The target is an anti-sigma factor antagonist from Nonomuraea. Its binding site is a mostly helical surface, with a hydrophobic patch bordered by polar side chains and loops.

Target sequence: MLSPHRSAPEKGERMQEASMEMRTDEVLQVTLRGEIDFTNSTEINKRIKEAVTEYRPAAVRVDLSAVTFIDSTGVGVLVNAMRMANAARSEFRVVGPNRRISDQLRTMGLLAAFGLA

The starting design, a 92-residue minibinder: MTITIDELISLVLKEAQKLIDKGVDPKDLKPQSAYFKNDDDNTYTLFLGFSLKGDDDFFVAYGSAEVNLSEEEIEDYFKRFEEKADEWLAKQ

The predicted pose of the binder on its target:
Amino acid sequence: MLSPHRSAPEKGERMQEASMEMRTDEVLQVTLRGEIDFTNSTEINKRIKEAVTEYRPAAVRVDLSAVTFIDSTGVGVLVNAMRMANAARSEFRVVGPNRRISDQLRTMGLLAAFGLA
Amino acid sequence: MTITIDELISLVLKEAQKLIDKGVDPKDLKPQSAYFKNDDDNTYTLFLGFSLKGDDDFFVAYGSAEVNLSEEEIEDYFKRFEEKADEWLAKQ
């Protein structure tokens, strides 16, 4: 059994709502899509945790530009990603929420924490 | 936005109730809290919520608010949340 390259594309390509890419040696991009809720949030959280642990990025960037709906459990994925990044001394940022999701995050007091202020 | 600690706790319990209604066993919920300092304006963001036992510290229901409180006041809020969350869980 070989221990070849472990690639984020294999994991990311198997889930429509989330993919992970090390854009450089320093930035892990997490792209979320569609509706993020209880039905998929546990798996998304697991994938992010695995990627942060494996790649130890200098920064984690979560892109919400293709997200159409997110509930409180889905926002919990973002909070947990931030907590994991902070514990690893990695930068954390959310980018691209649509207006409704941005207003939702504002109401929850998360804009500053997510780098959107 | 101003929210009282009791209002934030009520929101969190409402989110947890939604999960219980969807079939999550209340015995699998564990109260959890955290805060982060917002460097730009000396405020903190509080998180009050629940995680699932067996899935480590993943938040599955929570509420959050940006507050202008001291860390000591924040710790008092966490203690109040834990007490109310434990009491609420015992009734489920």

Structures and outcomes alike are computed here, with each verdict resting on a score for a predicted interface and not on an experiment.

At the outset, the binder's first helix meets target Phe38 and Ser72. Its three strands lay Phe36, Phe47 and Tyr62 across the patch around target Val79, Met82, Met108 and Leu110, and a loop carries binder Phe58 toward target Asn45 and Asn80. Each mutant is made from, and compared with, the incumbent, meaning the best design so far.

Problem: What do D56L in the loop and S64R and E66K in strand 3 do?

Solution: The mutant ranks lower and cannot be placed confidently on the target. Binder Asp56 and Glu66 have little contact to lose, but Ser64 hydrogen-bonds to the backbone of target Met108. A long arginine may fit poorly there, though its effect cannot be separated from the others.

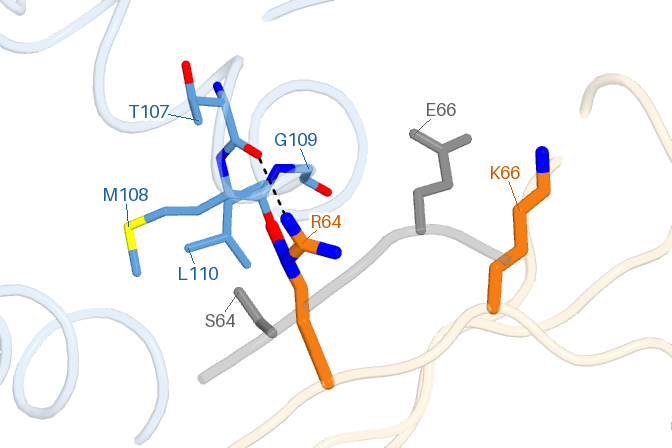
S64R and E66K near target Met108 and Gly109, with old side chains gray, new ones orange and target residues blue. Here and below, any dashes link polar atoms that lie close in one sampled model; some don't hold up in repeat predictions, and the text doesn't count them.

Problem: How does F59G, V60E and E66S, a trio in strand 3, fare?

Solution: It is predicted to impair binding severely, and no reliable pose emerges. In the incumbent, Phe59 rests against target Arg83 and the Val60 backbone hydrogen-bonds to target Thr73. Glycine removes the ring, and both glycine and glutamate favor strands less than the residues they replace, so this segment may loosen.

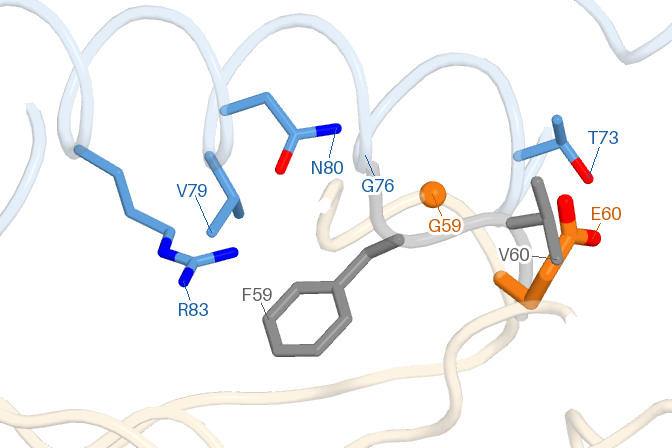
F59G and V60E beside target Thr73, Val79 and Arg83.

Problem: What follows from L19E in helix 1, with N38W and F58M in loops?

Solution: This mutant is far inferior by the score, and its pose is uncertain. Binder Leu19 originally lies against target Phe38, an unpromising neighbor for a charge, while Phe58 fits among target Thr42, Asn45, Val77 and Asn80. Either loss could matter, as could the bulk of tryptophan where binder Asn38 only grazes the target.

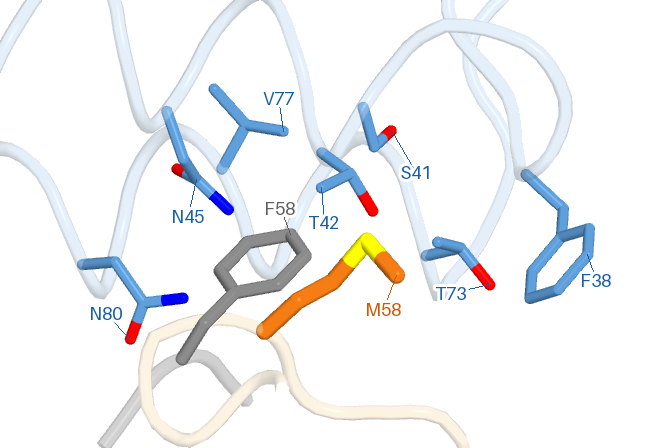
F58M among target Thr42, Asn45, Val77 and Asn80.

Problem: What happens when the sheet takes F36V, V60F and Y62V?

Solution: The mutant ranks far higher and becomes the incumbent. Binder Phe60 packs against target Thr73, replacing a backbone hydrogen bond. The valines touch less than the rings they replace: Val36 only brushes target Met82 and Asn86, and Val62 gives up packing on target Val75, Gly76 and Val79. Elsewhere, the binder's Asp56 backbone gains a hydrogen bond to target Arg83. Removing bulk may let the sheet settle differently, but no single substitution can take the credit.

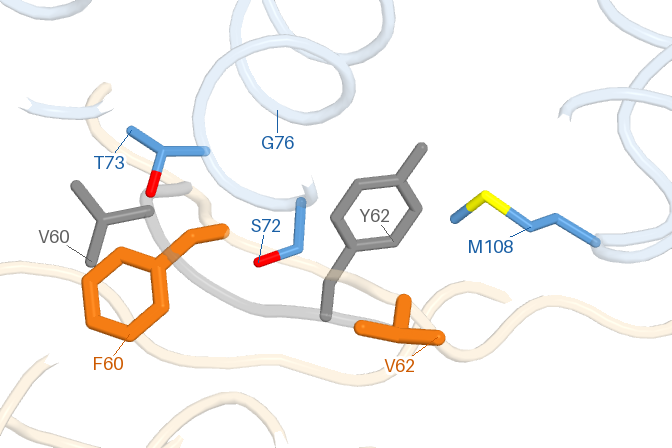
Y62V and V60F near target Ser72, Thr73 and Met108, with the old binder laid onto the new pose.

Problem: Where does F47E in strand 2, with D57K and F58S in the loop, rank?

Solution: Far lower, with no dependable pose. The incumbent's Phe47 covers target Val79, Met82 and Leu110, where burying glutamate is probably costly. D57K also turns a salt bridge with target Lys49 into a likely repulsion, and F58S removes a ring in light contact with target Asn80.

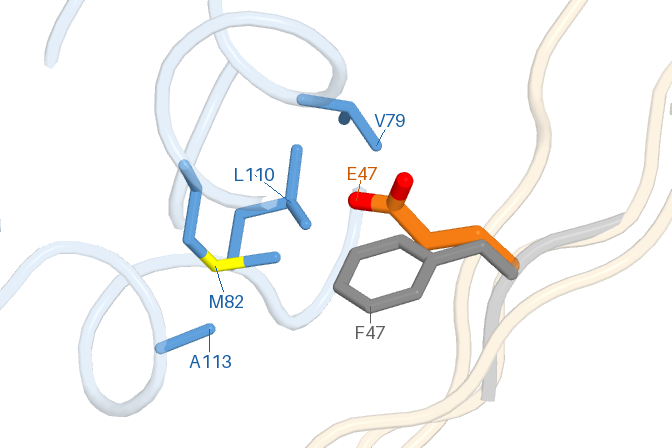
F47E against target Val79, Met82 and Leu110, with the mutant laid onto the earlier design's pose.

Problem: What about V36M in strand 1, plus F58N and F59Q where the loop joins strand 3?

Solution: Together they are predicted to impair binding. Binder Met36 packs against target Met82, Asn58 hydrogen-bonds to target Thr42 and Asn45, and Gln59 skims the surface. However, the Asp56 backbone loses its bond to target Arg83. New hydrogen bonds may bring little when polar groups must shed water to form them.

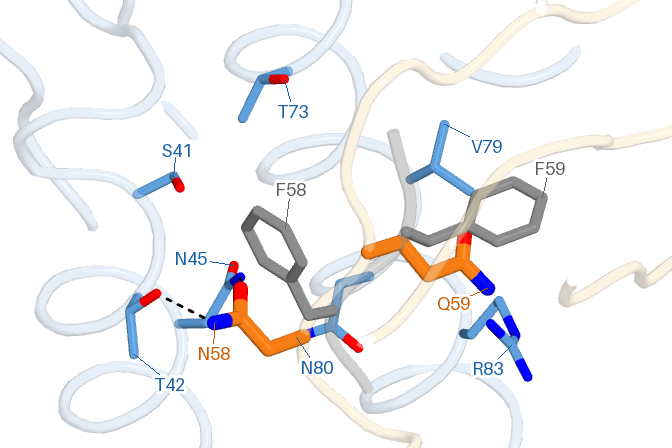
F58N and F59Q near target Thr42, Asn45 and Arg83.

Problem: What does K22I in helix 1 do alone?

Solution: It ranks lower. Binder Lys22 lightly touches target Phe38 and Asp71, whereas isoleucine packs against Phe38. The bond from binder Asp56 to target Arg83 again disappears. That loss, or removing a positive charge near Asp71, may outweigh the added packing.

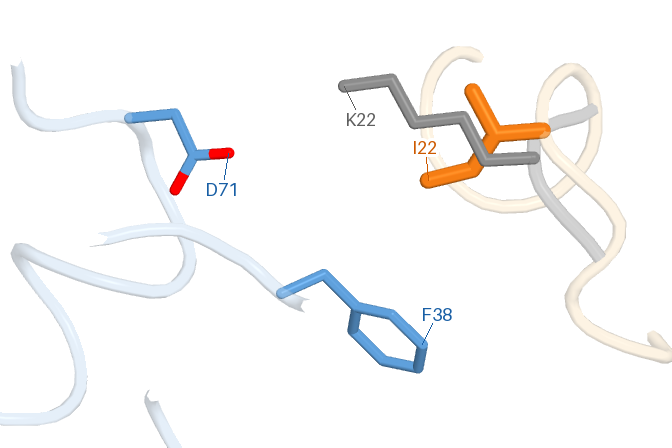
K22I beside target Phe38 and Asp71.

Problem: How does the single substitution F59L in strand 3 compare?

Solution: It is far superior by the score and is carried forward. The contacts do not explain why: binder Phe59 grazes target Thr73, and leucine merely grazes Thr73 and Phe38, while binder Ser64 stops packing against target Leu110. Perhaps a smaller hydrophobic side chain helps the neighboring loop and strand sit well.

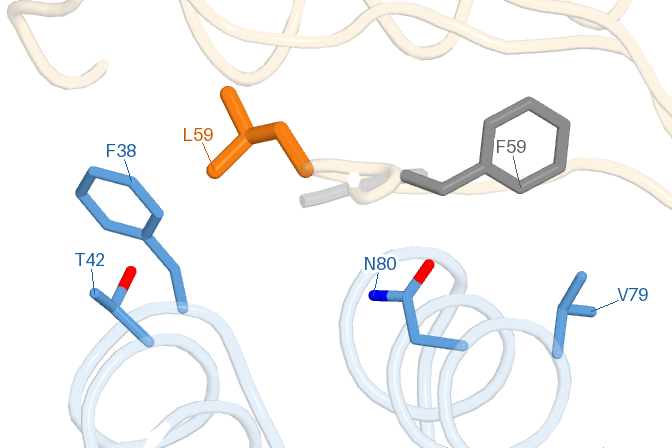
F59L with target Phe38, Thr42, Val79 and Asn80.

Problem: What comes of E15Q in helix 1, F58V in the loop and V62T in strand 3?

Solution: Predicted binding suffers greatly, and the pose becomes uncertain. In the incumbent, Glu15 hydrogen-bonds to target Ser72, while Phe58 now lies against target Val79 and Arg83, its backbone bonded to Asn80. Valine may be too short to replace that ring. Binder Val62 has only slight contact, but none of these substitutions is tested alone.

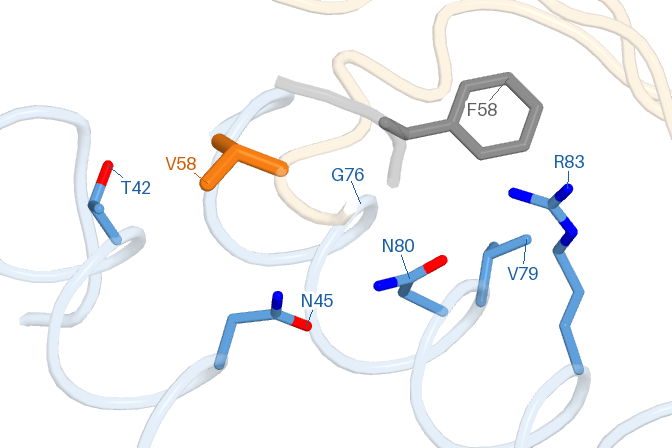
F58V near target Val79, Asn80 and Arg83.

Problem: Do V36I in strand 1, N38L in the next loop and E66S in strand 3 change the ranking?

Solution: It stays about level, so the incumbent remains. Binder positions 36 and 38 keep their packing against target Met82 and Ala112, respectively, and position 66 trades one glancing contact for another. This edge seems tolerant of modest changes.

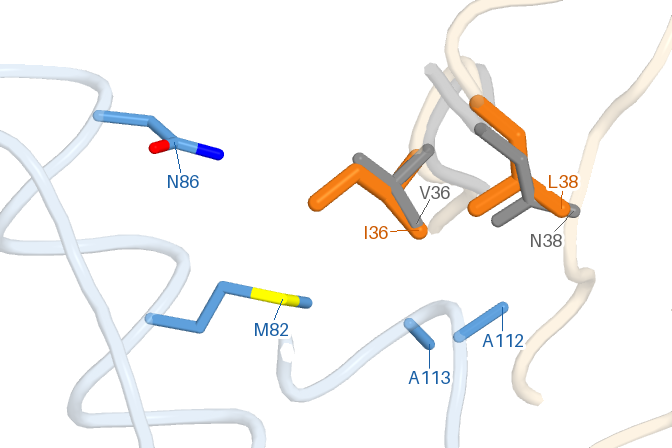
V36I and N38L beside target Met82 and Ala112.

Problem: What is the effect of F58Y in the loop, with A61S and E66R in strand 3?

Solution: The mutant ranks far lower. The pose shifts, and binder Tyr58 leaves target Val79 and Arg83 for Ser41, Asn45, Gly76 and Val77, hydrogen-bonding to the Thr73 backbone. Binder Ser61 bonds to target Ser72, but without alanine's backbone-to-backbone pairing, and Arg66 stays peripheral. The added hydroxyls may favor an arrangement that sacrifices other contacts, including binder Val36 with target Met82 and binder Asp56 with target Arg83.

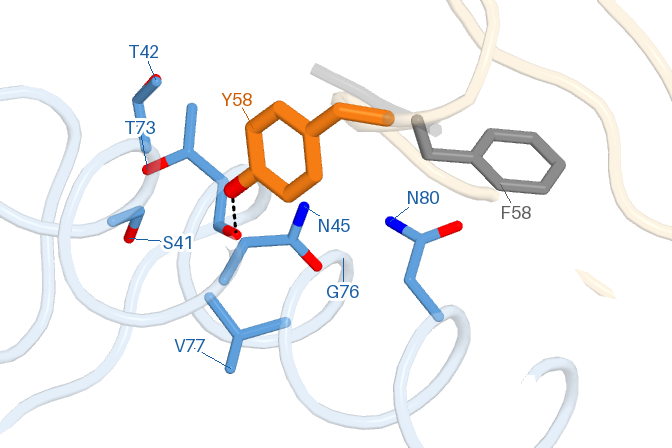
F58Y among target Ser41, Asn45, Thr73 and Val77.

Problem: How does the sheet respond to F47Y, F60I and A61V?

Solution: The result is far inferior by the score. Binder positions 47 and 60 keep their partners, and Val61 adds packing against target Val75, Gly76 and Val79. Yet binder Leu19, Val36 and Thr45 lose their packing against target Thr73, Met82 and Ala113, respectively. Extra bulk at the center may lift the edges, and the tyrosine hydroxyl may suit the hydrophobic patch poorly.

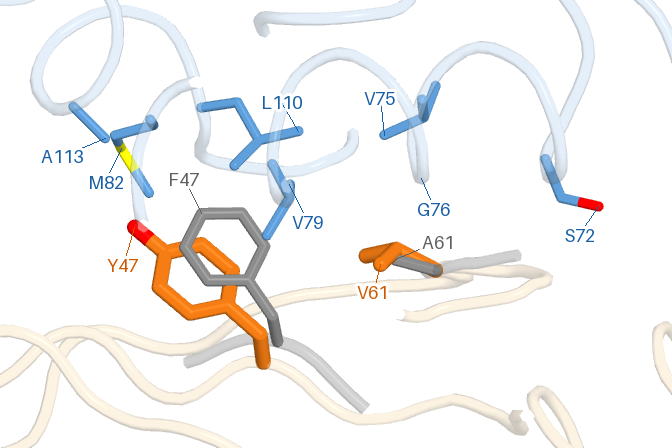
F47Y and A61V facing target Val75, Val79, Met82 and Leu110.

Problem: What do N38M in a loop, T45N in strand 2 and G63H in strand 3 yield?

Solution: They are predicted to impair binding. Where binder Gly63 makes only faint contact, histidine hydrogen-bonds to the backbone of target Met108 and Gly109. Meanwhile, binder Met38 lets go of target Ala112, and Asn45 retains little of threonine's contact with target Ala113. Those losses plausibly outweigh the gain.

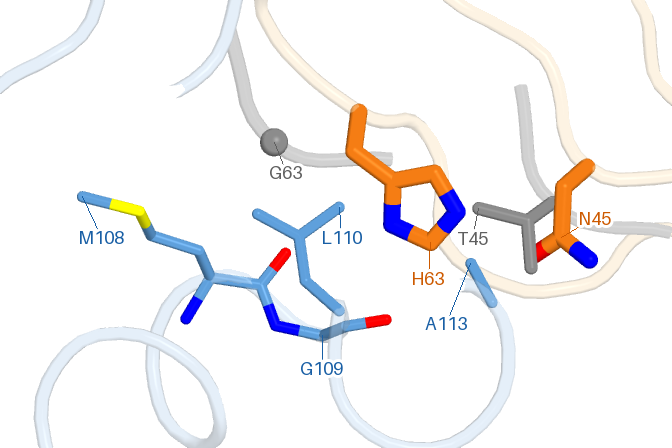
G63H and T45N near target Met108, Gly109 and Ala113.

Problem: Where does A34D in strand 1, with G63A and S64T in strand 3, land?

Solution: It roughly ties with the incumbent and is not kept. Binder Asp34 turns alanine's packing against target Arg83 into a salt bridge, Ala63 packs against target Leu110, and Thr64 only brushes target Met108. The new contacts look favorable, but may be offset by costs that are not apparent.

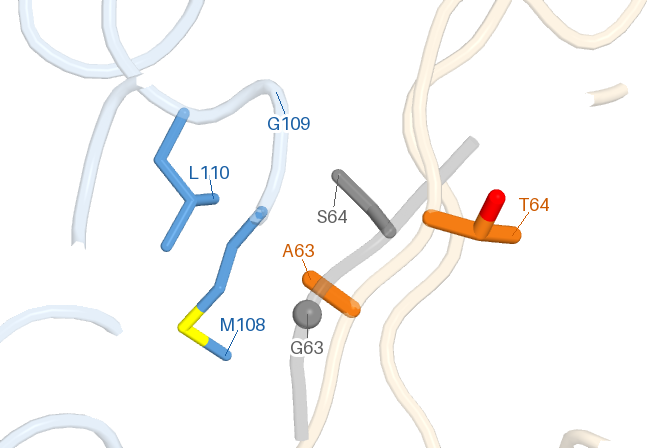
G63A and S64T beside target Met108, Gly109 and Leu110.

Problem: And if A34D comes with M1S at the N-terminus and F47I in strand 2?

Solution: This mutant ranks higher, and all three substitutions are kept. Binder Asp34 again pairs with target Arg83, while Ser1 loses methionine's faint contact with target Thr107. Binder Ile47 holds target Val79 and Leu110 but releases Met82, and binder Thr45 gains a hydrogen bond to the target's Gly109 backbone. Since the salt bridge also appears in the previous tie, the compact, strand-favoring isoleucine is a plausible contributor, though it is not isolated.

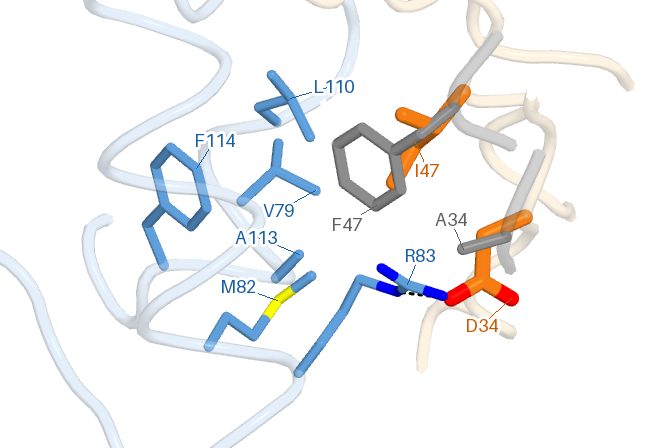
F47I and A34D against target Val79, Arg83 and Leu110.

Problem: What difference does L19M in helix 1 make?

Solution: Essentially none by the score, and leucine stays. Both side chains pack against target Phe38 and Thr73, suggesting that either hydrophobic shape serves. Binder Asp57 loses a hydrogen bond to target Asn45 at no evident cost.

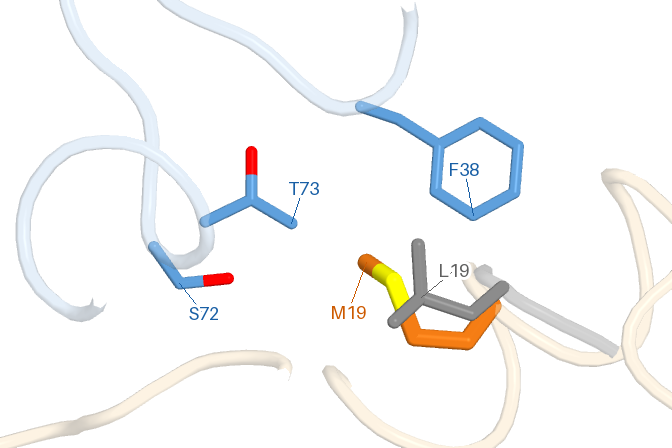
L19M beside target Phe38 and Thr73.

Problem: How do A61V, V62I and G63I, consecutive in strand 3, fare?

Solution: The mutant is inferior by the score. Binder Val61 keeps the backbone bond to target Ser72 and again adds packing against Val75, Gly76 and Val79, while both new isoleucines only skim target Met108. Binder Ile47 loses target Leu110, so a thicker strand may be holding its neighbor away.

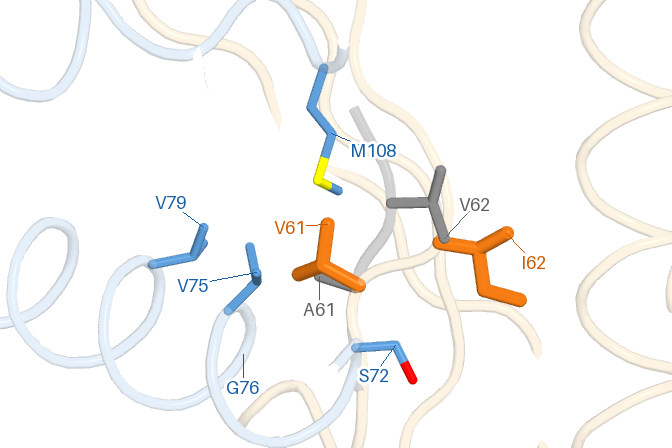
A61V and V62I near target Ser72, Val75, Val79 and Met108.

Problem: What does D34E in strand 1 do?

Solution: Predicted binding is about unchanged, and aspartate is retained. The longer glutamate keeps the charge but only just touches target Arg83. The salt bridge's exact geometry therefore seems to matter little.

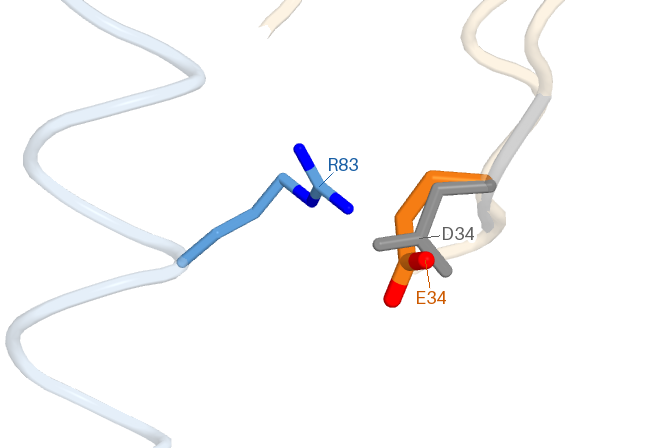
D34E beside target Arg83.

Problem: How does E15D in helix 1 compare?

Solution: It ranks alongside the incumbent, which stays. The shorter aspartate loses glutamate's packing against target Ser72 but preserves the hydrogen bond, which may be the more useful part of the contact.

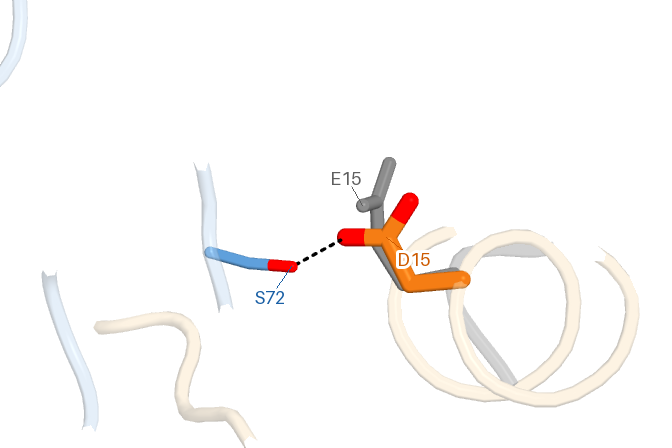
E15D beside target Ser72.

The best design overall carries M1S, A34D, F36V, F47I, F59L, V60F and Y62V. It ranks far higher than the start, and its interface is predicted with confidence.

Final sequence: STITIDELISLVLKEAQKLIDKGVDPKDLKPQSDYVKNDDDNTYTLILGFSLKGDDDFLFAVGSAEVNLSEEEIEDYFKRFEEKADEWLAKQ

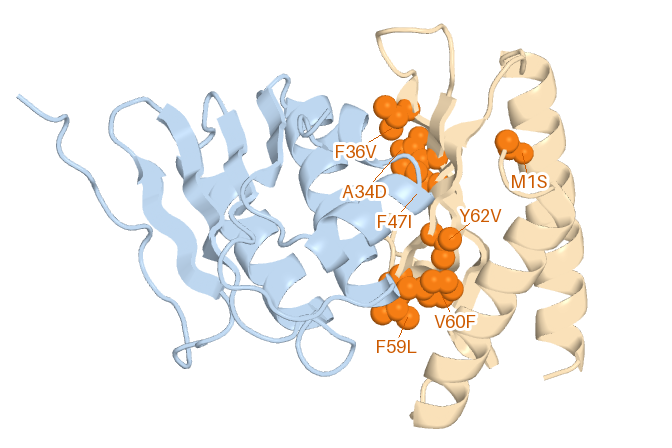
The final complex, with the target pale blue, the binder pale orange and side chains that differ from the start as orange spheres.

The predictions favor a sheet that meets this target with modestly sized hydrophobic side chains: binder Ile47 on target Val79 and Leu110, and binder Val36 on target Met82 and Ala113. Phenylalanine suits binder position 58, against target Val79 and Arg83, and position 60, against target Ser72 and Thr73. Leucine is strongly preferred to phenylalanine at binder position 59, despite little direct contact. Target Phe38 is covered by binder Lys22, Val24 and either leucine or methionine at position 19.

Around that core, the favored design pairs the backbones of binder Ala61 and Ser64 with those of target Ser72 and Met108, and bonds binder Thr45 to the backbone of target Gly109. Acidic side chains at binder positions 15, 34 and 57 face target Ser72, Arg83 and Lys49, respectively, with either acid tolerated at the first two. The binder's Asp56 backbone also holds target Arg83, a bond missing from several lower-ranked mutants.

The predictions disfavor charge at binder positions 19 and 47, replacing Phe58, and enlarging Ala61 or putting a large residue at 63, although these warnings all come from combined substitutions. An added contact is not enough to raise a design's rank, and is best judged by what the rest of the interface gives up to make room for it.